# Reshaping a nanobody against an acyl carrier protein

The target is the acyl carrier protein from *Silvibacterium*.

Target sequence: MKDERNDTSEAEVMTYVKQQLGAVIGDPELLSTEITMDTTFNRDLELESIEFVALASRLRSKFGDRVNFVEFLATKNVDEVVSLTVGDVVRYVEICLRDEAMQEGAA

Starting nanobody, numbered sequentially along the chain: QVQLQESGGGLVQPGGSLRLSCAASGLDFEDNAMGWFRQAPGKEREFVAMILVLIGRTDYADSVKGRFTISRDNGKNTVYLQMDSLKPEDTAVYYCAALPNFFKSSTDPRSYDSWGQGTQVTVSS

Predicted complex (target, then binder):
């Protein structure tokens, strides 16, 4: 069975996020590092906030204008922003894509 | 060089209000977490309020919630602390601080890279 349906899987989003993290940080060896849904941008990756903004821009370009990380972060308190994980980003992208598919579906 | 200059301190009676300003230069203002800290005589510097400048998300010490409001004006590279319903316990030197990466912890003064000289706030009858 093919899984080339309209839904983008967590694994597909995660793969793209990992690739873009390597590009943004400028370290292609990052892709050989174990990055999981629990990996934090601050503690584990030591990502600078300007690098996160660059990542967010790339994700919006790939997955569409519904992906808006300023709006996403605005829902979080400071502690949640400081402890933001790769999984938080992946799940947000999935929610945006699911909501788009539902809005385009016949009611 | 990052420079932070506080202003707006002074003497006020209990129940009064003050507005502190912190003008920042030498930094990419929107990339910063900006904070206010205070130090009373004989005490350690303590967290008061912070703002993630890019998105405007704020956090406050429990002791000031509902009385103090942090805000920013990106056009002026300035952060404000509106202090209402002031109490004698609020008497302290107030410091502005900057943290160039909003992912880092923002309530611990040791996390902040840059500091102003401080402005005195005295709440006394």
């Amino acid at each position: 069975m093919k899984d080339e349906r309209n839904d983008t899987s967590e694994a597909e989003v995660m793969t793209y996020v990992k690739q873009q993290l390597g590009a943004v940080i400028g370290d292609p060896e990052l892709l050989s590092t174990e990055i999981t849904m629990d990996t934090t941008f601050n503690r584990d990756l030591e990502l600078e906030s300007i690098e996160f903004v660059a990542l967010a821009s790339r994700l919006r370009s790939k997955f569409g204008d519904r992906v808006n990380f300023v709006e996403f972060l605005a829902t979080k308190n400071v502690d949640e922003v400081v402890s933001l994980t790769v999984g938080d980003v992946v799940r947000y992208v999935e929610i945006c894509l699911r909501d788009e598919a539902m809005q385009e579906g016949a009611a | 060089q990052v420079q932070l200059q506080e202003s707006g301190g002074g003497l006020v009676q209990p129940g009064g209000s003050l507005r502190l300003s912190c003008a920042a230069s030498g930094l990419d203002f929107e990339d910063n977490a900006m904070g206010w800290f205070r130090q009373a005589p004989g005490k350690e510097r303590e967290f008061v309020a912070m703002i993630l400048v890019l998105i405007g998300r704020t956090d406050y010490a429990d002791s000031v919630k509902g009385r103090f409001t942090i805000s920013r004006d990106n056009g002026k590279n300035t952060v404000y602390l509106q202090m209402d319903s002031l109490k004698p316990e609020d008497t302290a030197v107030y410091y502005c601080a900057a943290l160039p990466n909003f992912f880092k912890s923002s309530t611990d003064p040791r996390s902040y890279d840059s500091w102003g000289q401080g402005t005195q706030v005295t709440v006394s009858s």

None of these binders has been made or tested, so every structure and binding effect is a prediction.

## 1. D59→I and P100→N

The nanobody substitutions D59→I in CDR2 and P100→N in CDR3 bring a predicted gain. Isoleucine keeps the aspartate's contact with target V78 and removes a negative charge near target D79, plausibly easing repulsion. Position 100 grazes target S49 before and after. Neither substitution can be credited alone, and both carry forward.

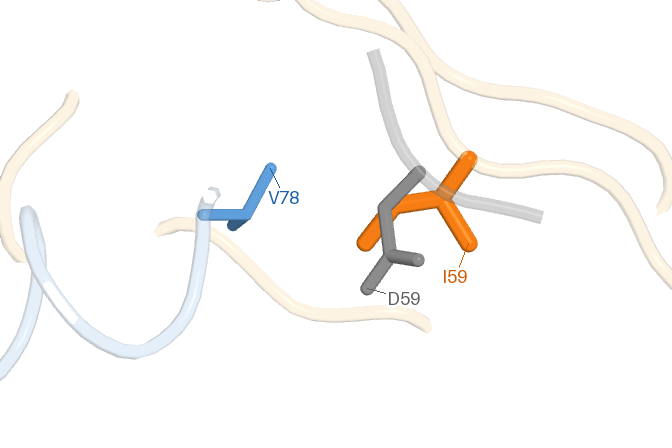
D59→I beside target V78, with the old side chain in gray, the new one in orange and the target in blue. These views use one predicted model apiece and draw its polar contacts as dashes; some don't hold up in repeat predictions, and the text doesn't count them.

## 2. F102→W and K104→R

With F102→W and K104→R in CDR3, predicted affinity falls sharply. F102 rests against target S49, L73 and V81, while K104 only brushes target N42 and V82. The larger tryptophan may be hard to accommodate in this candidate, but there is no reliable model of the complex to check.

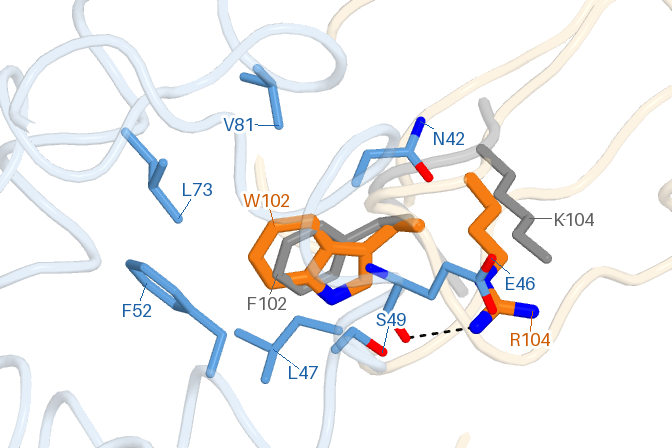
F102→W and K104→R, with target residues including N42, S49, L73 and V81.

## 3. L52→P, F102→M and K104→P

Combining L52→P in CDR2 with F102→M and K104→P gives a much poorer predicted binder, whose placement is uncertain. In the best design so far, L52 covers target V78 and V81, and F102 shares V81. The prolines may distort both loops, while methionine gives up an aromatic ring.

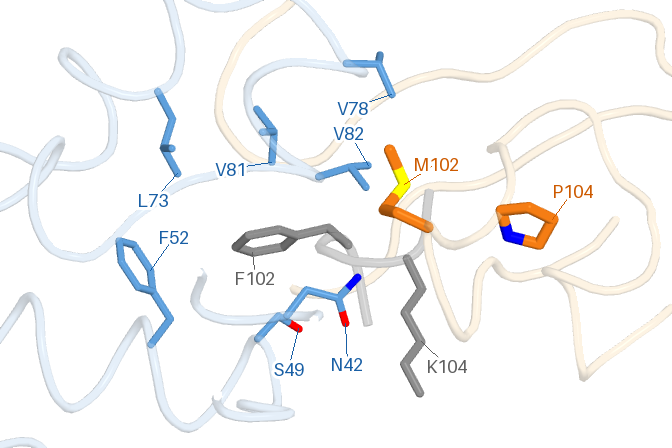
F102→M and K104→P overlaid on the earlier pose, near target S49, L73 and V81.

## 4. L52→I, F102→W and K104→R

Predicted affinity rises greatly with L52→I, F102→W and K104→R, and all three are kept. I52 still covers target V78 and V81. W102 preserves the contacts with target S49, L73 and V81, including a backbone hydrogen bond to S49, and R104 skims target N42. Nanobody N101 gains a hydrogen bond to target S49.

Only L52→I separates this from candidate 2, so isoleucine makes the difference alongside W102 and R104. Its branching close to the backbone may improve the fit, though its unchanged contacts do not explain so large an effect.

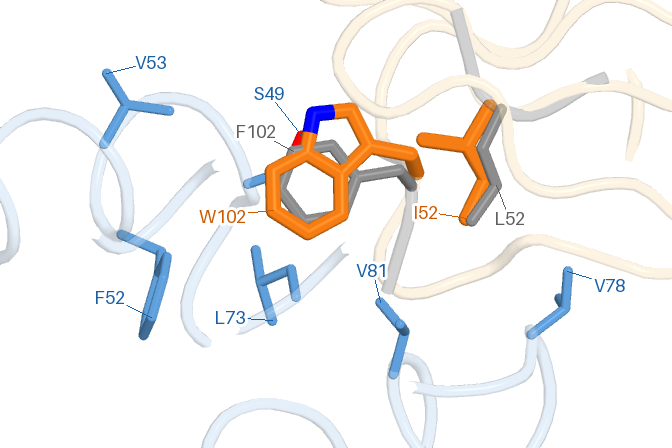
F102→W and L52→I, with target S49, F52, L73, V78 and V81.

## 5. M50→A, F103→Y and R104→Y

M50→A in CDR2, together with F103→Y and R104→Y in CDR3, is predicted to be very damaging. M50 lies against target V78, and F103 fills a largely hydrophobic pocket that includes target F41, L47, F52 and L84. Shortening the first and adding a hydroxyl to the second could both spoil packing, but the new contacts are unresolved.

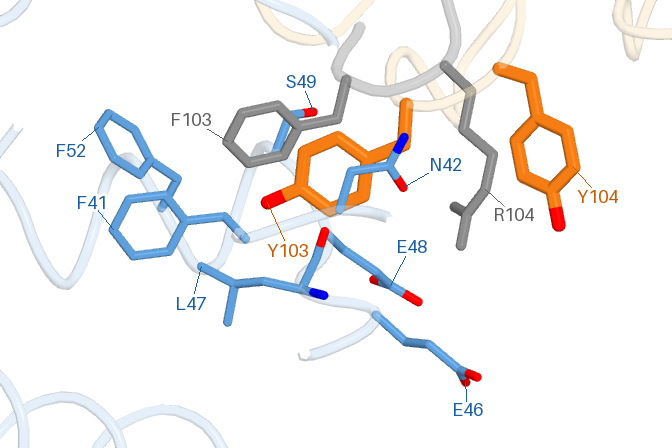
F103→Y and R104→Y overlaid on the earlier pose, near target F41, N42, L47 and F52.

## 6. I55→M, R104→F and S105→Y

A large predicted loss follows I55→M in CDR2 with R104→F and S105→Y in CDR3. I55 meets target V70 and L73, whereas R104 and S105 touch the target only lightly. There may be no room for bulky rings at that edge, although the candidate cannot be placed reliably.

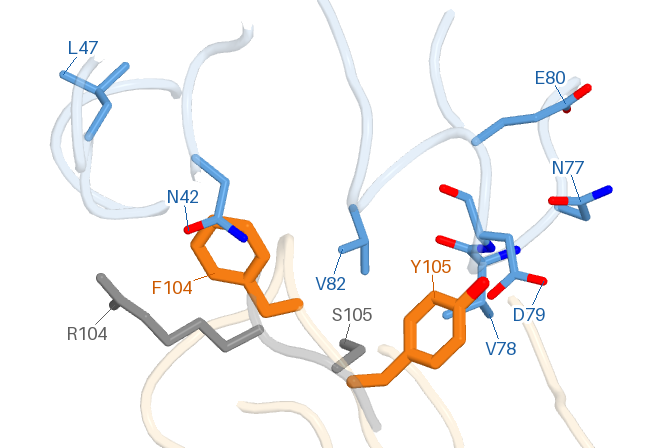
R104→F and S105→Y overlaid on the earlier pose, near target N42, V78 and V82.

## 7. I52→P, L54→T and T58→V

The CDR2 substitutions I52→P, L54→T and T58→V make predicted affinity decrease steeply, leaving no trustworthy pose. L54 contacts target V70, and T58 grazes target V78. As in candidate 3, proline at 52 may disrupt packing against target V78 and V81, but the smaller, polar T54 could also contribute.

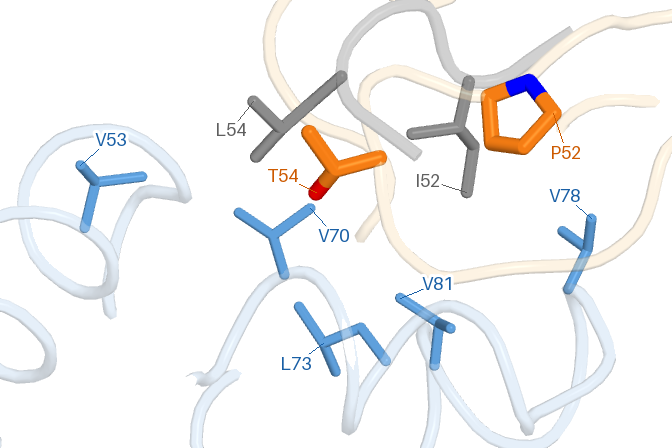
I52→P and L54→T overlaid on the earlier pose, near target V70, V78 and V81.

## 8. R57→S and F103→Y

Pairing R57→S in CDR2 with F103→Y yields a far poorer predicted binder. Serine keeps the hydrogen bond to the backbone of target K76 but loses contact with A74. Tyrosine stays in the pocket, trading target E48 and L84 for V81 and V82. Its hydroxyl may suit these oily surroundings poorly, though either substitution could be responsible.

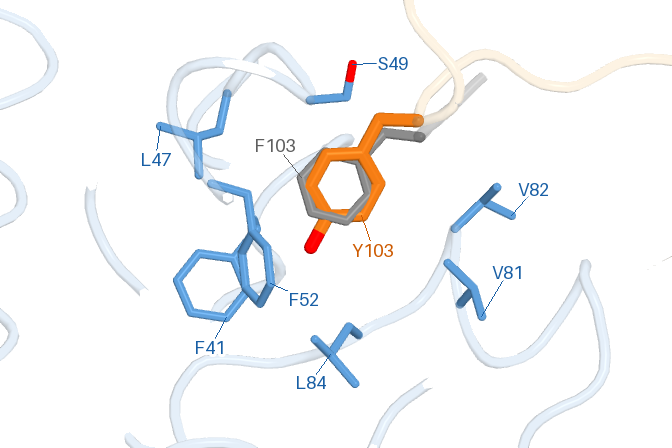
F103→Y among target F41, L47, F52, V81, V82 and L84.

## 9. D31→L and N101→S

D31→L in CDR1 and N101→S in CDR3 are together predicted to be advantageous. Where aspartate only brushes target S49 and I50, leucine settles against both and adds a backbone hydrogen bond to S49. A nonpolar side chain seems a better neighbor for that isoleucine.

Position 101 shifts its hydrogen bonding from target S49 to the backbone of target L47, and nanobody N100 gains a backbone-to-backbone bond with target S49. The pair carries forward into the best design so far.

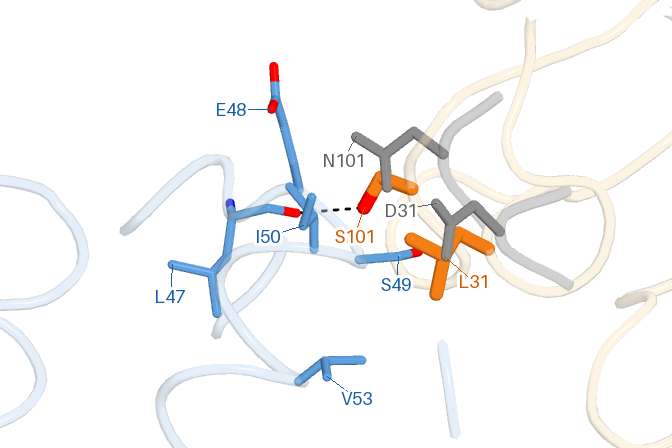
N101→S and D31→L, with target L47, E48, S49 and I50.

## 10. I55→V and N100→P

Predicted affinity falls a long way with I55→V and N100→P. Position 55 moves from target L73 and A74 to V78 and V81. The restored proline loses N100's contact with target E48 and its hydrogen bonds to S49. Proline's rigid backbone, which lacks an NH, may be the problem, a reading that also fits candidate 1.

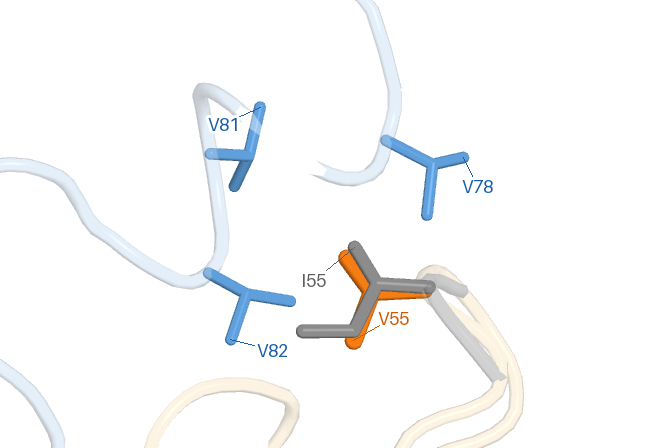
I55→V near target V78, V81 and V82, with the old binder overlaid on the new pose.

## 11. L31→Y and F103→Y

Introducing L31→Y and F103→Y causes a large predicted loss. Tyrosine may be too bulky for leucine's place against target S49 and I50, or too polar for the pocket around nanobody position 103. The modelled complex is too uncertain to tell.

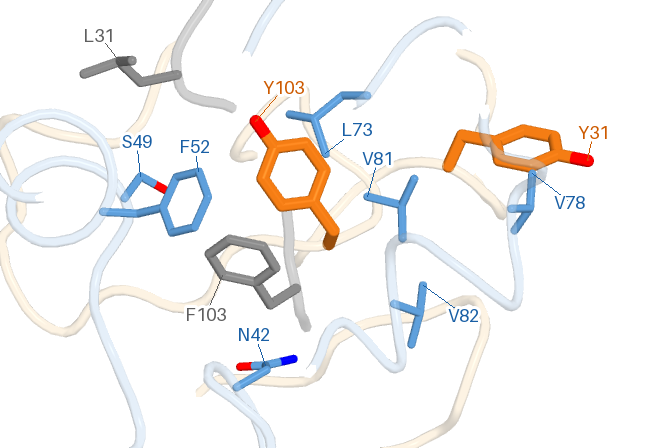
F103→Y and L31→Y, with target N42, S49, F52 and V81.

## 12. S101→L and F103→T

The candidate carrying S101→L and F103→T is a much poorer predicted binder, with no dependable placement. Leucine lacks a hydroxyl to offer the backbone of target L47, and threonine is probably too small to fill the pocket that phenylalanine occupies.

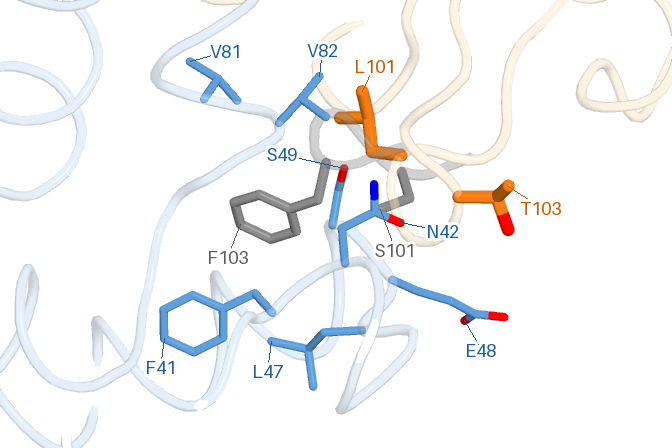
F103→T and S101→L overlaid on the earlier pose, near target F41, L47 and E48.

## 13. S101→E and F103→L

S101→E with F103→L is predicted to be highly damaging. Glutamate would put a negative charge where serine touches target E48, while leucine offers target F41 and F52 no aromatic partner. Both explanations are inferences, since the new interface is unresolved.

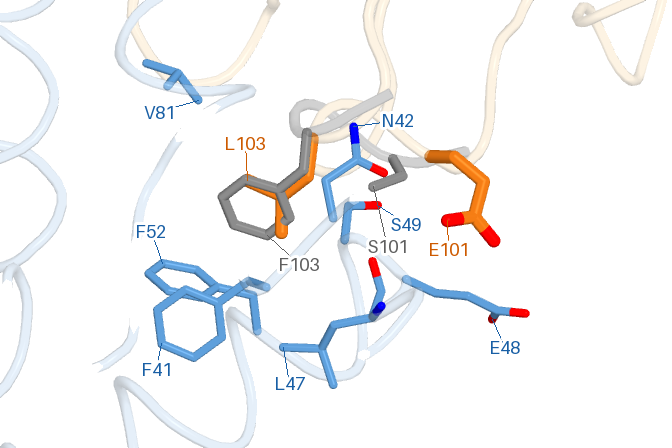
F103→L and S101→E, with target F41, L47, E48 and F52.

## 14. D28→Q, N100→T and F103→Y

After D28→Q in CDR1, N100→T and F103→Y, predicted affinity decreases sharply, and no convincing pose emerges. D28 has no lasting contact with the target, so suspicion falls on CDR3. Threonine might disturb the backbone bonds to target S49, and tyrosine again alters the pocket residue.

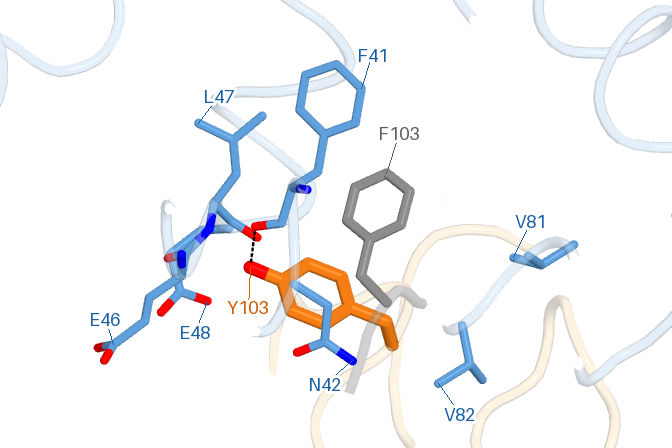
F103→Y, with target F41, N42, L47 and V81.

## 15. M50→V, N100→Y and F103→M

Together, M50→V, N100→Y and F103→M produce a large predicted loss. Valine may fall short of target V78, tyrosine may crowd target E48 and S49, and flexible methionine may fill the pocket less well than a flat ring. No reliable structure is available to separate these possibilities.

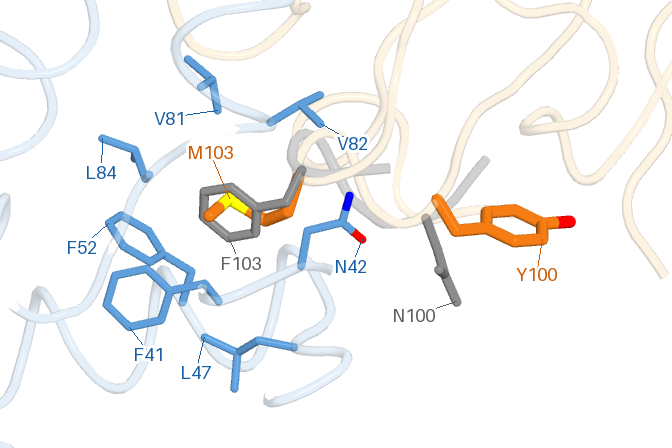
F103→M and N100→Y, with target F41, L47, F52 and L84.

## 16. R57→S and S101→E

With R57→S and S101→E, predicted affinity falls steeply. S57 holds the backbone of target K76 but loses arginine's hydrogen bond to A74 and its packing against K76 and N77. E101 hydrogen-bonds to target S49, yet sits close to the like charge of target E48. Nanobody L31 and N100 also lose backbone bonds to target S49, suggesting a wider disturbance.

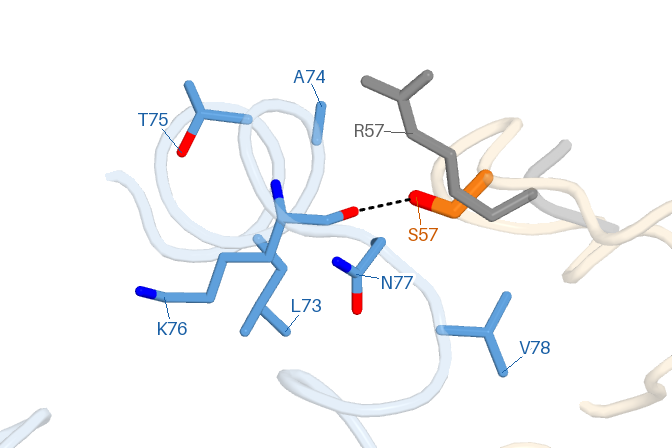
R57→S beside target A74, K76 and N77.

## What this target wants

The best design overall is candidate 9, a far better predicted binder than the start, with a confidently modelled interface. It carries D31→L, L52→I, D59→I, P100→N, N101→S, F102→W and K104→R.

Final sequence: QVQLQESGGGLVQPGGSLRLSCAASGLDFELNAMGWFRQAPGKEREFVAMIIVLIGRTIYADSVKGRFTISRDNGKNTVYLQMDSLKPEDTAVYYCAALNSWFRSSTDPRSYDSWGQGTQVTVSS

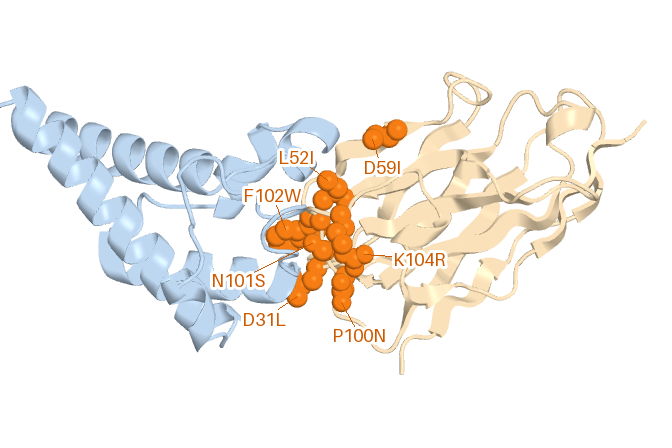
The final complex, with the target in pale blue, the binder in pale orange and side chains that differ from the start as orange spheres.

The predictions favor hydrophobic coverage from all three loops. Nanobody M50, I52 and I59 gather around target V78, I55 meets target L73 and A74, and L31 meets target I50. W102 lies against target S49, F52 and L73, and is favored with isoleucine rather than leucine at nanobody position 52. F103 fills the pocket lined by target F41, L47, F52, V81 and L84. Every candidate replacing it shows a large predicted loss, although none changes it alone.

The favored polar contacts rely heavily on backbone atoms. Nanobody L31, N100 and W102 use theirs to bond with target S49, while the small S101 bonds to the backbone of target L47 and the long R57 to that of target A74 and K76.

Because substitutions come in groups, the warnings are tentative. The predictions argue against acidic side chains near target E48 or D79, and, on the nanobody, against proline at 52 or 100, a shortened residue at 57, and giving up phenylalanine at 103.